Nanobody variants against Vibrio thymidylate kinase

Target, thymidylate kinase from Vibrio: MGDAGKLVVICGIDGSGKTTLEESIAKELKERGISVLQTKQPSDSYRKHPYVRSYLDSGSEKISMEALALLSAYDRMEHIETTIVPALANGTWVLCNRYVYSAIAYFSHRGVDKCFVKEINTNVIEPDFAFLTDIPAEKACQRVKARDGDTIKFEEKNVSFMEQVRQTLLDEFPQKFSVLDAQESKEELFRKAMETIENEL

Starting nanobody, numbered sequentially along the chain: EVQLVESGGRLVRTGGSLRLSCAASGSTSGINVMGWFRQAPGKEREVVALIYLGGGSTWHADFVKGRFTISRDNAKNTVYLQMNSLKPEDTAVYYCAAMRYRRLKWYWGQGTQVTVSS

Co-folded model of the target and the binder:
Amino acid sequence: MGDAGKLVVICGIDGSGKTTLEESIAKELKERGISVLQTKQPSDSYRKHPYVRSYLDSGSEKISMEALALLSAYDRMEHIETTIVPALANGTWVLCNRYVYSAIAYFSHRGVDKCFVKEINTNVIEPDFAFLTDIPAEKACQRVKARDGDTIKFEEKNVSFMEQVRQTLLDEFPQKFSVLDAQESKEELFRKAMETIENEL
Amino acid sequence: EVQLVESGGRLVRTGGSLRLSCAASGSTSGINVMGWFRQAPGKEREVVALIYLGGGSTWHADFVKGRFTISRDNAKNTVYLQMNSLKPEDTAVYYCAAMRYRRLKWYWGQGTQVTVSS
């Protein structure tokens, strides 16, 4: 019997190097002949929703943060059922930028009860591998400002908020998965991630 | 452990129909998704259709859309694959499979042979 694909999740605050690590892992897996699907959560349809845009761009709350947390949880389950599980079933590895851990961290600092966010996300697939790219929020915010300039999201202008999100990510990220020091070089993060994947295969 | 037993595979003619059944028994609590896979000789196994046991939503591979339908009988712990408009390229061993989101692997049945003749 051929093996199902693997789910690899990469989390971290914006500016922590998630996308660079994801791209390096994807390239390596493809060079080894592994079918790879790169994806993200929340989906583009969530990110483009007018109420989501109002909040992310300017902090304008057109609907409660509880309602946005529910919309995020719906988006996650739809993504799992229509994108992740079919790919894994067909032997395709899925690299997912963000997962449930980001929702817990961000929404708990948007005023939503953390236990509520966890409960509405109970029925998610457990990843085979997960990596948290960890960096102090001040450094992450500097990277984002240099990269994005005037298009910085509302929350990313607030270093204190982003540090709270970082700390909650560290607290909630399952201990069995890897926390990577994103102040190390991109090459060192990649090497550590691939060592973890190879050791568990 | 969960045990999956397929039945219904047989020889049918091109254009014919066939219904496969998969009975789940043993440790069935917590199964999130069940499905049908197939493997033709010399080819890799491929997913055919999936059914999500919470809400009953379904997913079908593009190569079977409009011809095959996965369904479920909750009372009997049984999943079906209705196969219509069969083609010779549908000839394969068909496997029932199940997965729990908190487990990291598919559980497999033994397979049932479907042969579609010209």
């Amino acid at each position: 019997m051929g093996d199902a694909g693997k789910l690899v999740v990469i989390c971290g605050i914006d500016g922590s190097g998630k996308t660079t690590l994801e791209e390096s892992i994807a390239k390596e897996l493809k060079e080894r002949g592994i079918s790879v699907l790169q994806t993200k959560q929340p989906s583009d349809s969530y990110r483009k929703h007018p109420y989501v845009r109002s909040y992310l761009d300017s902090g304008s709350e057109k609907i409660s943060m509880e309602a946005l947390a529910l919309l995020s949880a719906y988006d996650r389950m739809e993504h799992i059922e229509t994108t992740i599980v079919p790919a894994l079933a067909n032997g395709t590895w899925v690299l997912c930028n963000r997962y449930v851990y980001s929702a817990i961290a961000y929404f708990s600092h948007r005023g939503v009860d953390k236990c509520f966010v966890k409960e509405i996300n109970t029925n998610v697939i457990e990843p085979d591998f997960a990596f948290l790219t960890d960096i102090p929020a001040e450094k992450a915010c500097q990277r984002v400002k240099a990269r994005d300039g005037d298009t910085i999201k509302f929350e990313e202008k607030n270093v204190s908020f982003m540090e709270q999100v970082r700390q909650t990510l560290l607290d909630e990220f399952p201990q069995k998965f890897s926390v990577l020091d994103a102040q190390e070089s991109k090459e060192e993060l990649f090497r550590k991630a691939m060592e973890t994947i190879e050791n568990e295969l | 452990e969960v045990q999956l037993v397929e039945s219904g595979g047989r020889l049918v003619r091109t254009g014919g129909s066939l219904r496969l059944s998969c009975a789940a028994s043993g440790s069935t609590s917590g199964i999130n998704v069940m499905g049908w896979f197939r493997q033709a000789p010399g080819k890799e196994r491929e997913v055919v259709a999936l059914i999500y046991l919470g809400g009953g939503s379904t997913w079908h591979a593009d190569f079977v859309k409009g011809r095959f339908t996965i369904s479920r009988d909750n009372a009997k712990n049984t999943v079906y694959l209705q196969m219509n408009s069969l083609k010779p390229e549908d000839t394969a061993v068909y496997y029932c499979a199940a997965m729990r989101y908190r487990r990291l692997k598919w559980y497999w049945g033994q397979g049932t042979q479907v042969t579609v003749s010209s």

All structures and binding outcomes described here were predicted by computation, and none was measured in an assay.

Round 1 introduced R102L in CDR3, where the nanobody's Arg102 only grazed target Glu126. The modelled interface deteriorated sharply, and the starting design remained the running best. The variant could not be placed reliably on the target. Losing a positive charge near the glutamate may have mattered, although so marginal a contact did not explain the size of the effect.

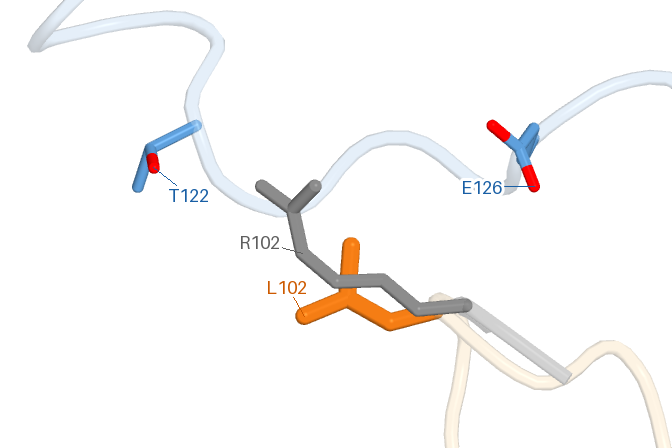
R102L near target Thr122 and Glu126, with the old side chain in gray, the new one in orange and target residues in blue. Dashes in these pictures mark polar contacts in a single prediction; the description keeps to bonds found in a majority of the models.

In round 2, Y52H replaced a CDR2 tyrosine that lay against target Glu81 and Val85 and hydrogen-bonded to the Glu81 backbone. The modelled interface was essentially unchanged, and Tyr52 was retained. Histidine reproduced both the packing and the hydrogen bond, suggesting that a smaller aromatic ring could serve on this helical surface.

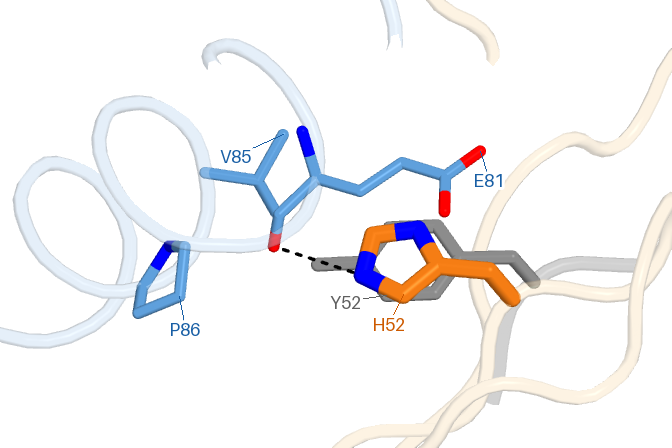
Y52H beside target Glu81, Val85 and Pro86.

Round 3 tested V33W in CDR1, at a valine in faint contact with target Val85. The replacement caused the modelled interface to deteriorate and was dropped. No dependable binding arrangement emerged, possibly because the bulky indole lacked room beside the target helix.

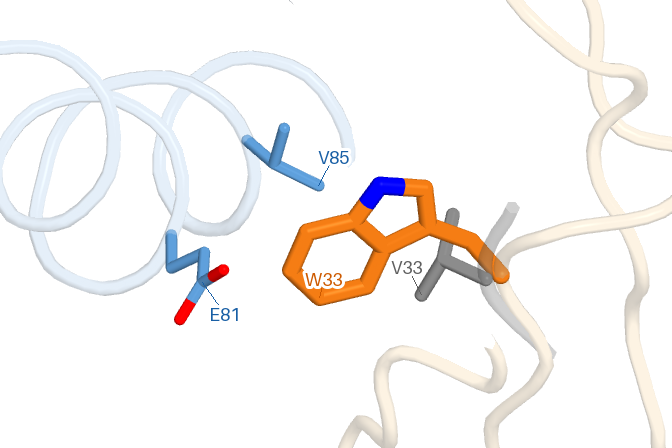
V33W beside target Glu81 and Val85.

Round 4 made the replacement W59I in CDR2, where the tryptophan rested on target Pro86. A large deterioration of the modelled interface followed, so Trp59 stayed. The variant's position on the target was uncertain. Aromatic faces stack well against proline rings, and a branched isoleucine probably could not supply an equivalent surface.

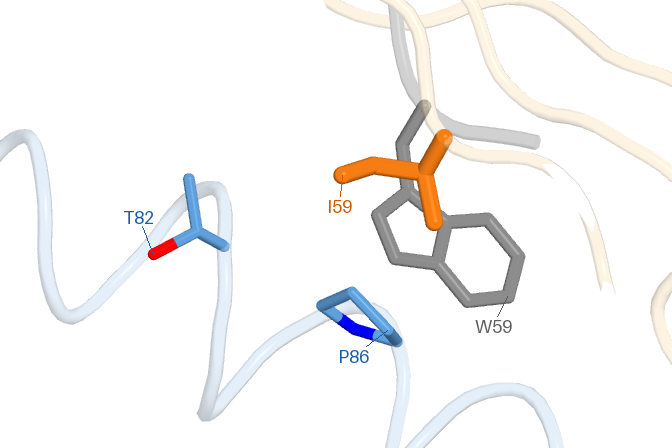
W59I with target Thr82 and Pro86.

In round 5, L50A shortened another CDR2 side chain that contacted target Pro86. The modelled interface deteriorated severely, leaving the starting design as the running best. No convincing complex was obtained. Trimming leucine to a methyl group plausibly left a gap in the nonpolar packing around the proline.

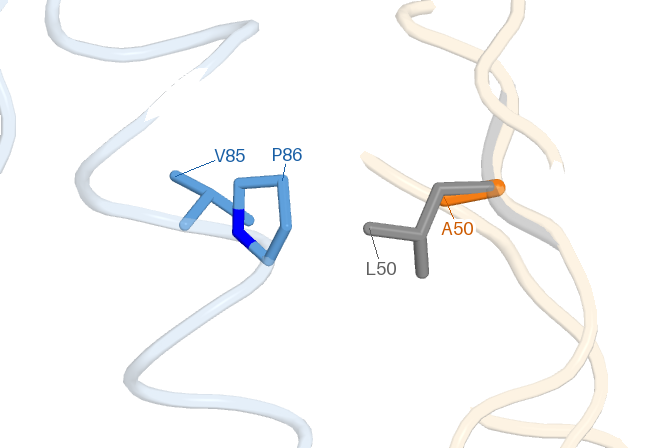
L50A laid onto the earlier design's pose, with target Val85 and Pro86.

Round 6 examined W106F in CDR3, at a tryptophan that sat against target Ala89. The modelled interface improved, and this variant became the running best. Phe106 kept the Ala89 contact, while nanobody Met99 lost its packing against target Val85. The smaller ring may have fitted more comfortably, but the contacts gave no clear reason for the gain.

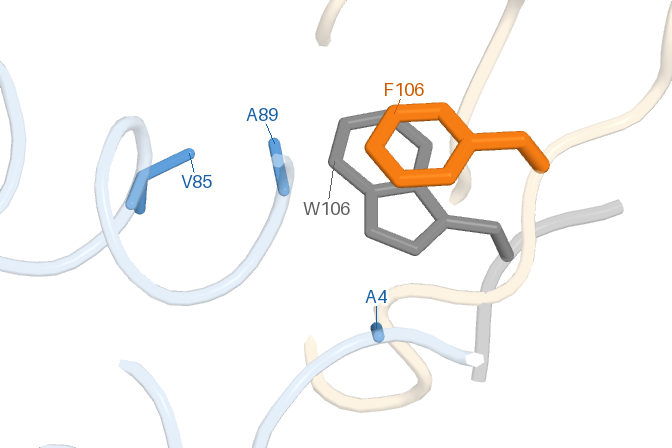
W106F among target Ala4, Val85 and Ala89.

Round 7 added Y52F to the W106F design, removing the hydroxyl from the CDR2 tyrosine that contacted target Glu81 and Val85 and bonded to the Glu81 backbone. The modelled interface held steady, and the replacement was not adopted. Phenylalanine preserved the packing without the hydrogen bond, while nanobody Met99 regained target Val85 and nanobody Leu104 reached target Ile125. The bond appeared either dispensable or offset by these contacts.

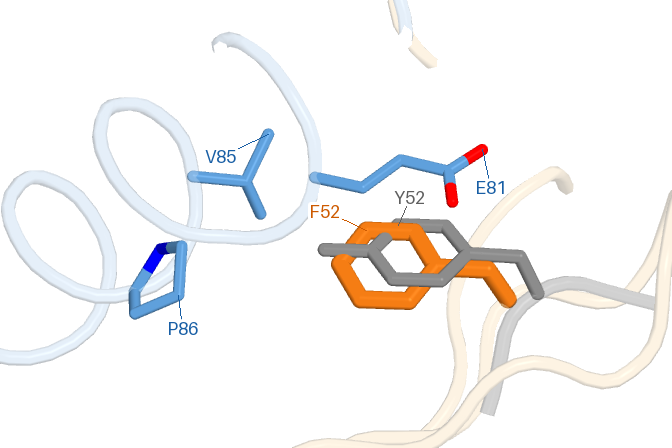
Y52F beside target Glu81, Val85 and Pro86.

In round 8, Y52W enlarged the same ring, which in the running best still touched target Glu81 and Val85 and retained its hydrogen bond. The modelled interface deteriorated, and the variant was set aside. Tryptophan touched the same residues without forming the bond. Since phenylalanine had lost that bond at no net cost, the size or shape of the indole was the likelier cause.

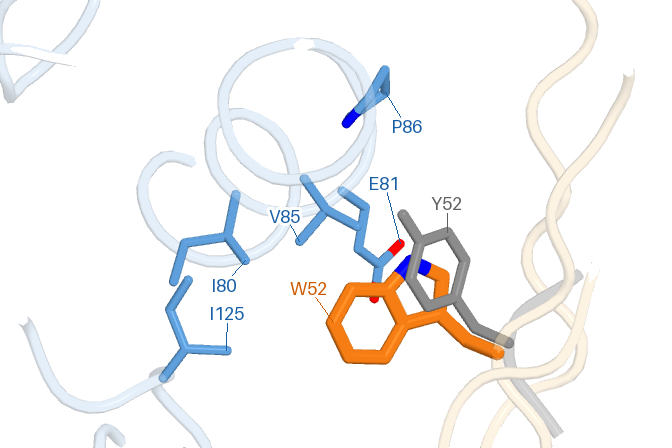
Y52W with target Ile80, Glu81, Val85, Pro86 and Ile125.

Round 9 introduced R102I in CDR3, where the arginine of the running best now formed a salt bridge with target Glu126. The result was a deterioration of the modelled interface, and Arg102 was kept. Isoleucine merely brushed Glu126. Nanobody Met99 and Leu104 gained packing against target Val85 and Ile125, respectively, while nanobody Trp59 lost contact with target Thr82. Together with round 1, this suggested that an aliphatic side chain was a poor substitute for a positive one near the glutamate.

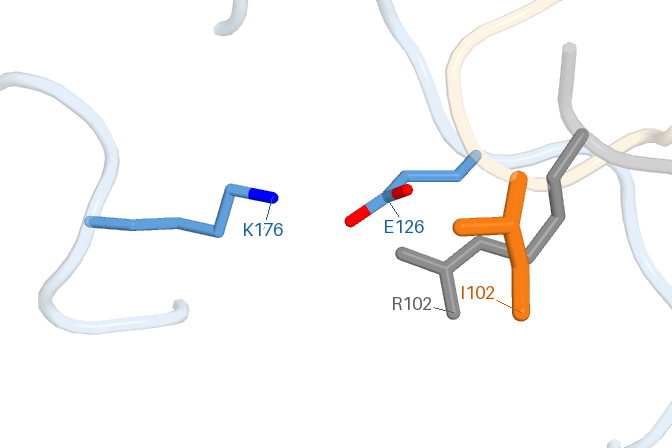
R102I near target Glu126 and Lys176.

Round 10 tested Y52L, exchanging the CDR2 tyrosine on target Glu81 and Val85 for an aliphatic residue. The modelled interface deteriorated markedly, and the W106F design remained the running best. The leucine variant had no well-defined placement. Because histidine and phenylalanine were tolerated and tryptophan less so, the site seemed to prefer a flat ring of moderate size.

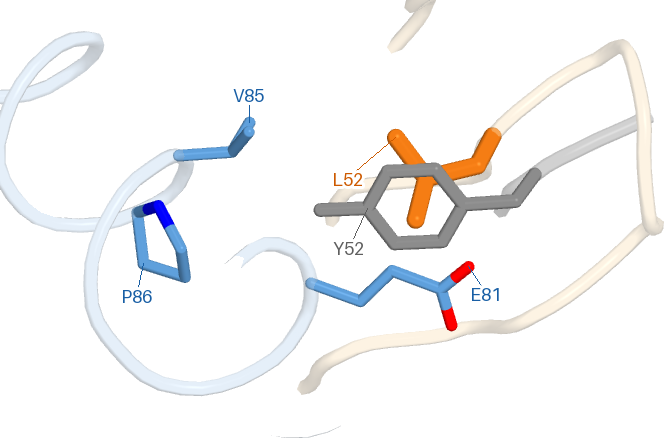
Y52L beside target Glu81, Val85 and Pro86.

In round 11, L104P replaced a CDR3 leucine that leaned on target Leu88. The modelled interface improved greatly, and the design carrying W106F and L104P became the running best. Pro104 lay against target Ile125 and Glu126. Elsewhere, nanobody Asn32 gained a hydrogen bond to target Asn123, and nanobody Met99 gained packing against target Val85 and Ile125. Proline restricts the backbone, and it may have held CDR3 in a shape that matched this target loop.

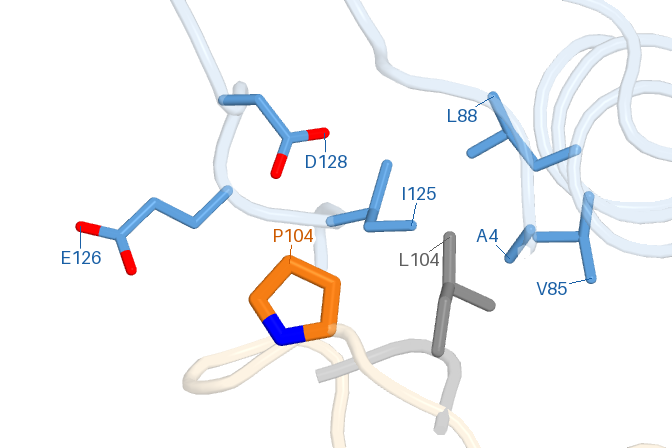
L104P among target Ala4, Val85, Leu88, Ile125, Glu126 and Asp128.

Round 12 examined Y101Q in CDR3. The tyrosine nestled among target Ile80, Val85, Asn123, Val124 and Ile125, and its backbone hydrogen-bonded to that of target Glu126. With glutamine, the modelled interface deteriorated steeply, and the replacement was discarded. Gln101 made only a glancing contact with Asn123. Nanobody Asn32 lost its bond to that residue, and nanobody Met99 and Pro104 no longer packed against target Ile125. The ring therefore probably anchored the surrounding contacts as well as its own.

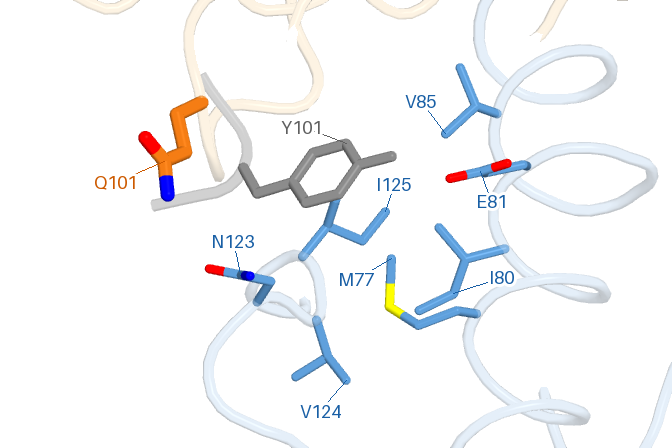
Y101Q among target Met77, Ile80, Glu81, Val85, Asn123, Val124 and Ile125.

Round 13 made the replacement L50V in CDR2, where the leucine now touched both Val85 and Pro86 of the target. Deterioration of the modelled interface was pronounced, and Leu50 was retained. The complex could not be predicted with confidence. As with alanine, the shorter side chain presumably failed to reach the helix, despite being nonpolar.

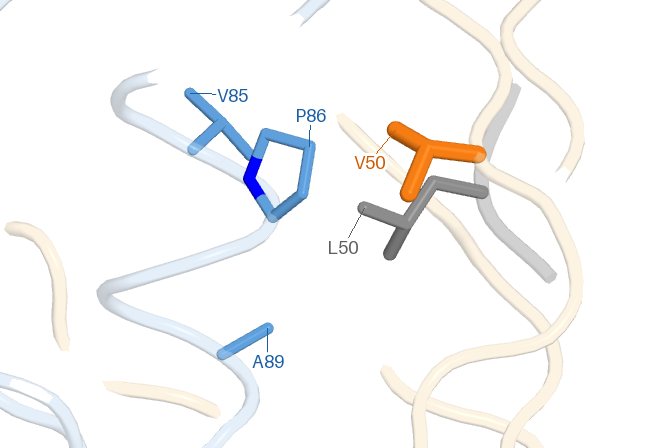
L50V with target Val85, Pro86 and Ala89.

Round 14 applied Y52F to the design carrying W106F and L104P, in which the tyrosine still contacted target Glu81 and Val85 and bonded to the Glu81 backbone. The modelled interface improved, making this variant the running best. Phe52 again kept the packing and gave up the hydrogen bond. These contacts did not explain the difference from round 7, although Pro104 may have subtly altered how the ring was seated.

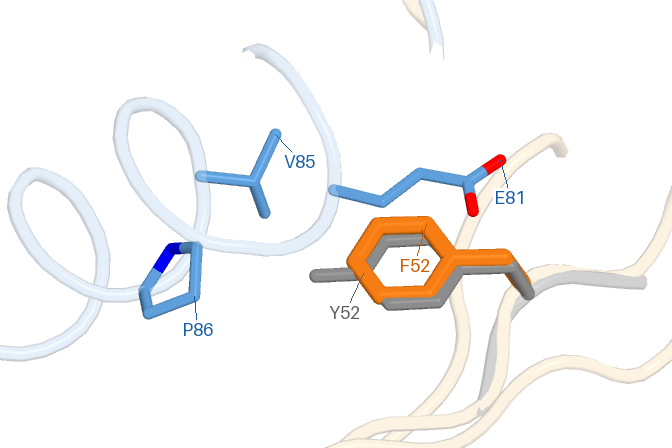
Y52F shown with target Glu81, Val85 and Pro86.

In round 15, Y101A removed the CDR3 ring that lay against target Ile80, Asn123, Val124 and Ile125, at a residue whose backbone bonded to target Glu126. The modelled interface deteriorated heavily, and Tyr101 stayed. Alanine preserved the backbone hydrogen bond but none of the packing. Nanobody Asn32 again lost target Asn123, and nanobody Met99 and Pro104 lost target Ile125. As with glutamine, the missing ring was the likely cause.

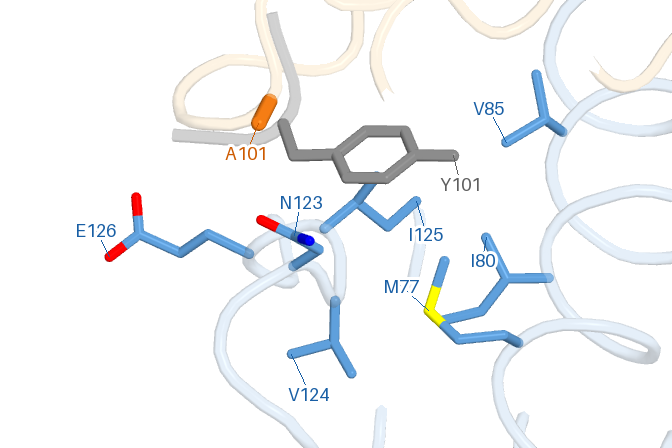
Y101A among target Met77, Ile80, Val85, Asn123, Val124, Ile125 and Glu126.

The best design overall came from round 14 and combined Y52F, L104P and W106F. Its modelled interface was greatly improved over that of the starting design and was predicted with confidence.

Final sequence: EVQLVESGGRLVRTGGSLRLSCAASGSTSGINVMGWFRQAPGKEREVVALIFLGGGSTWHADFVKGRFTISRDNAKNTVYLQMNSLKPEDTAVYYCAAMRYRRPKFYWGQGTQVTVSS

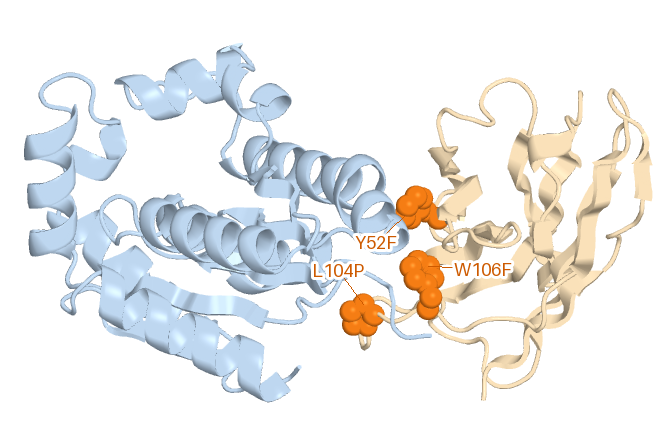
The whole final complex, with the target in pale blue, the nanobody in pale orange and side chains that differ from the start as orange spheres.

Overall, the predictions favored a binder that covered the target's helical surface from Ile80 to Asn90 with mostly nonpolar side chains while engaging the loop from Asn123 to Glu126. On the helical side, they favored the full reach of leucine at nanobody position 50 and a broad tryptophan ring at 59, both against target Pro86. A single aromatic ring suited position 52, with phenylalanine preferred to tyrosine once Pro104 was present, and phenylalanine suited position 106 beside target Ala89. Nanobody Phe37 and Val47 added framework packing on Ala89, and nanobody Ser57 hydrogen-bonded to target Glu81, although these positions were not varied.

At the target loop, the predictions favored tyrosine at nanobody position 101, arginine at 102 and proline at 104. They disfavored shortening Leu50, removing the aromatic ring at 52, 59 or 101, placing tryptophan at 33 or 52, and exchanging Arg102 for an aliphatic residue.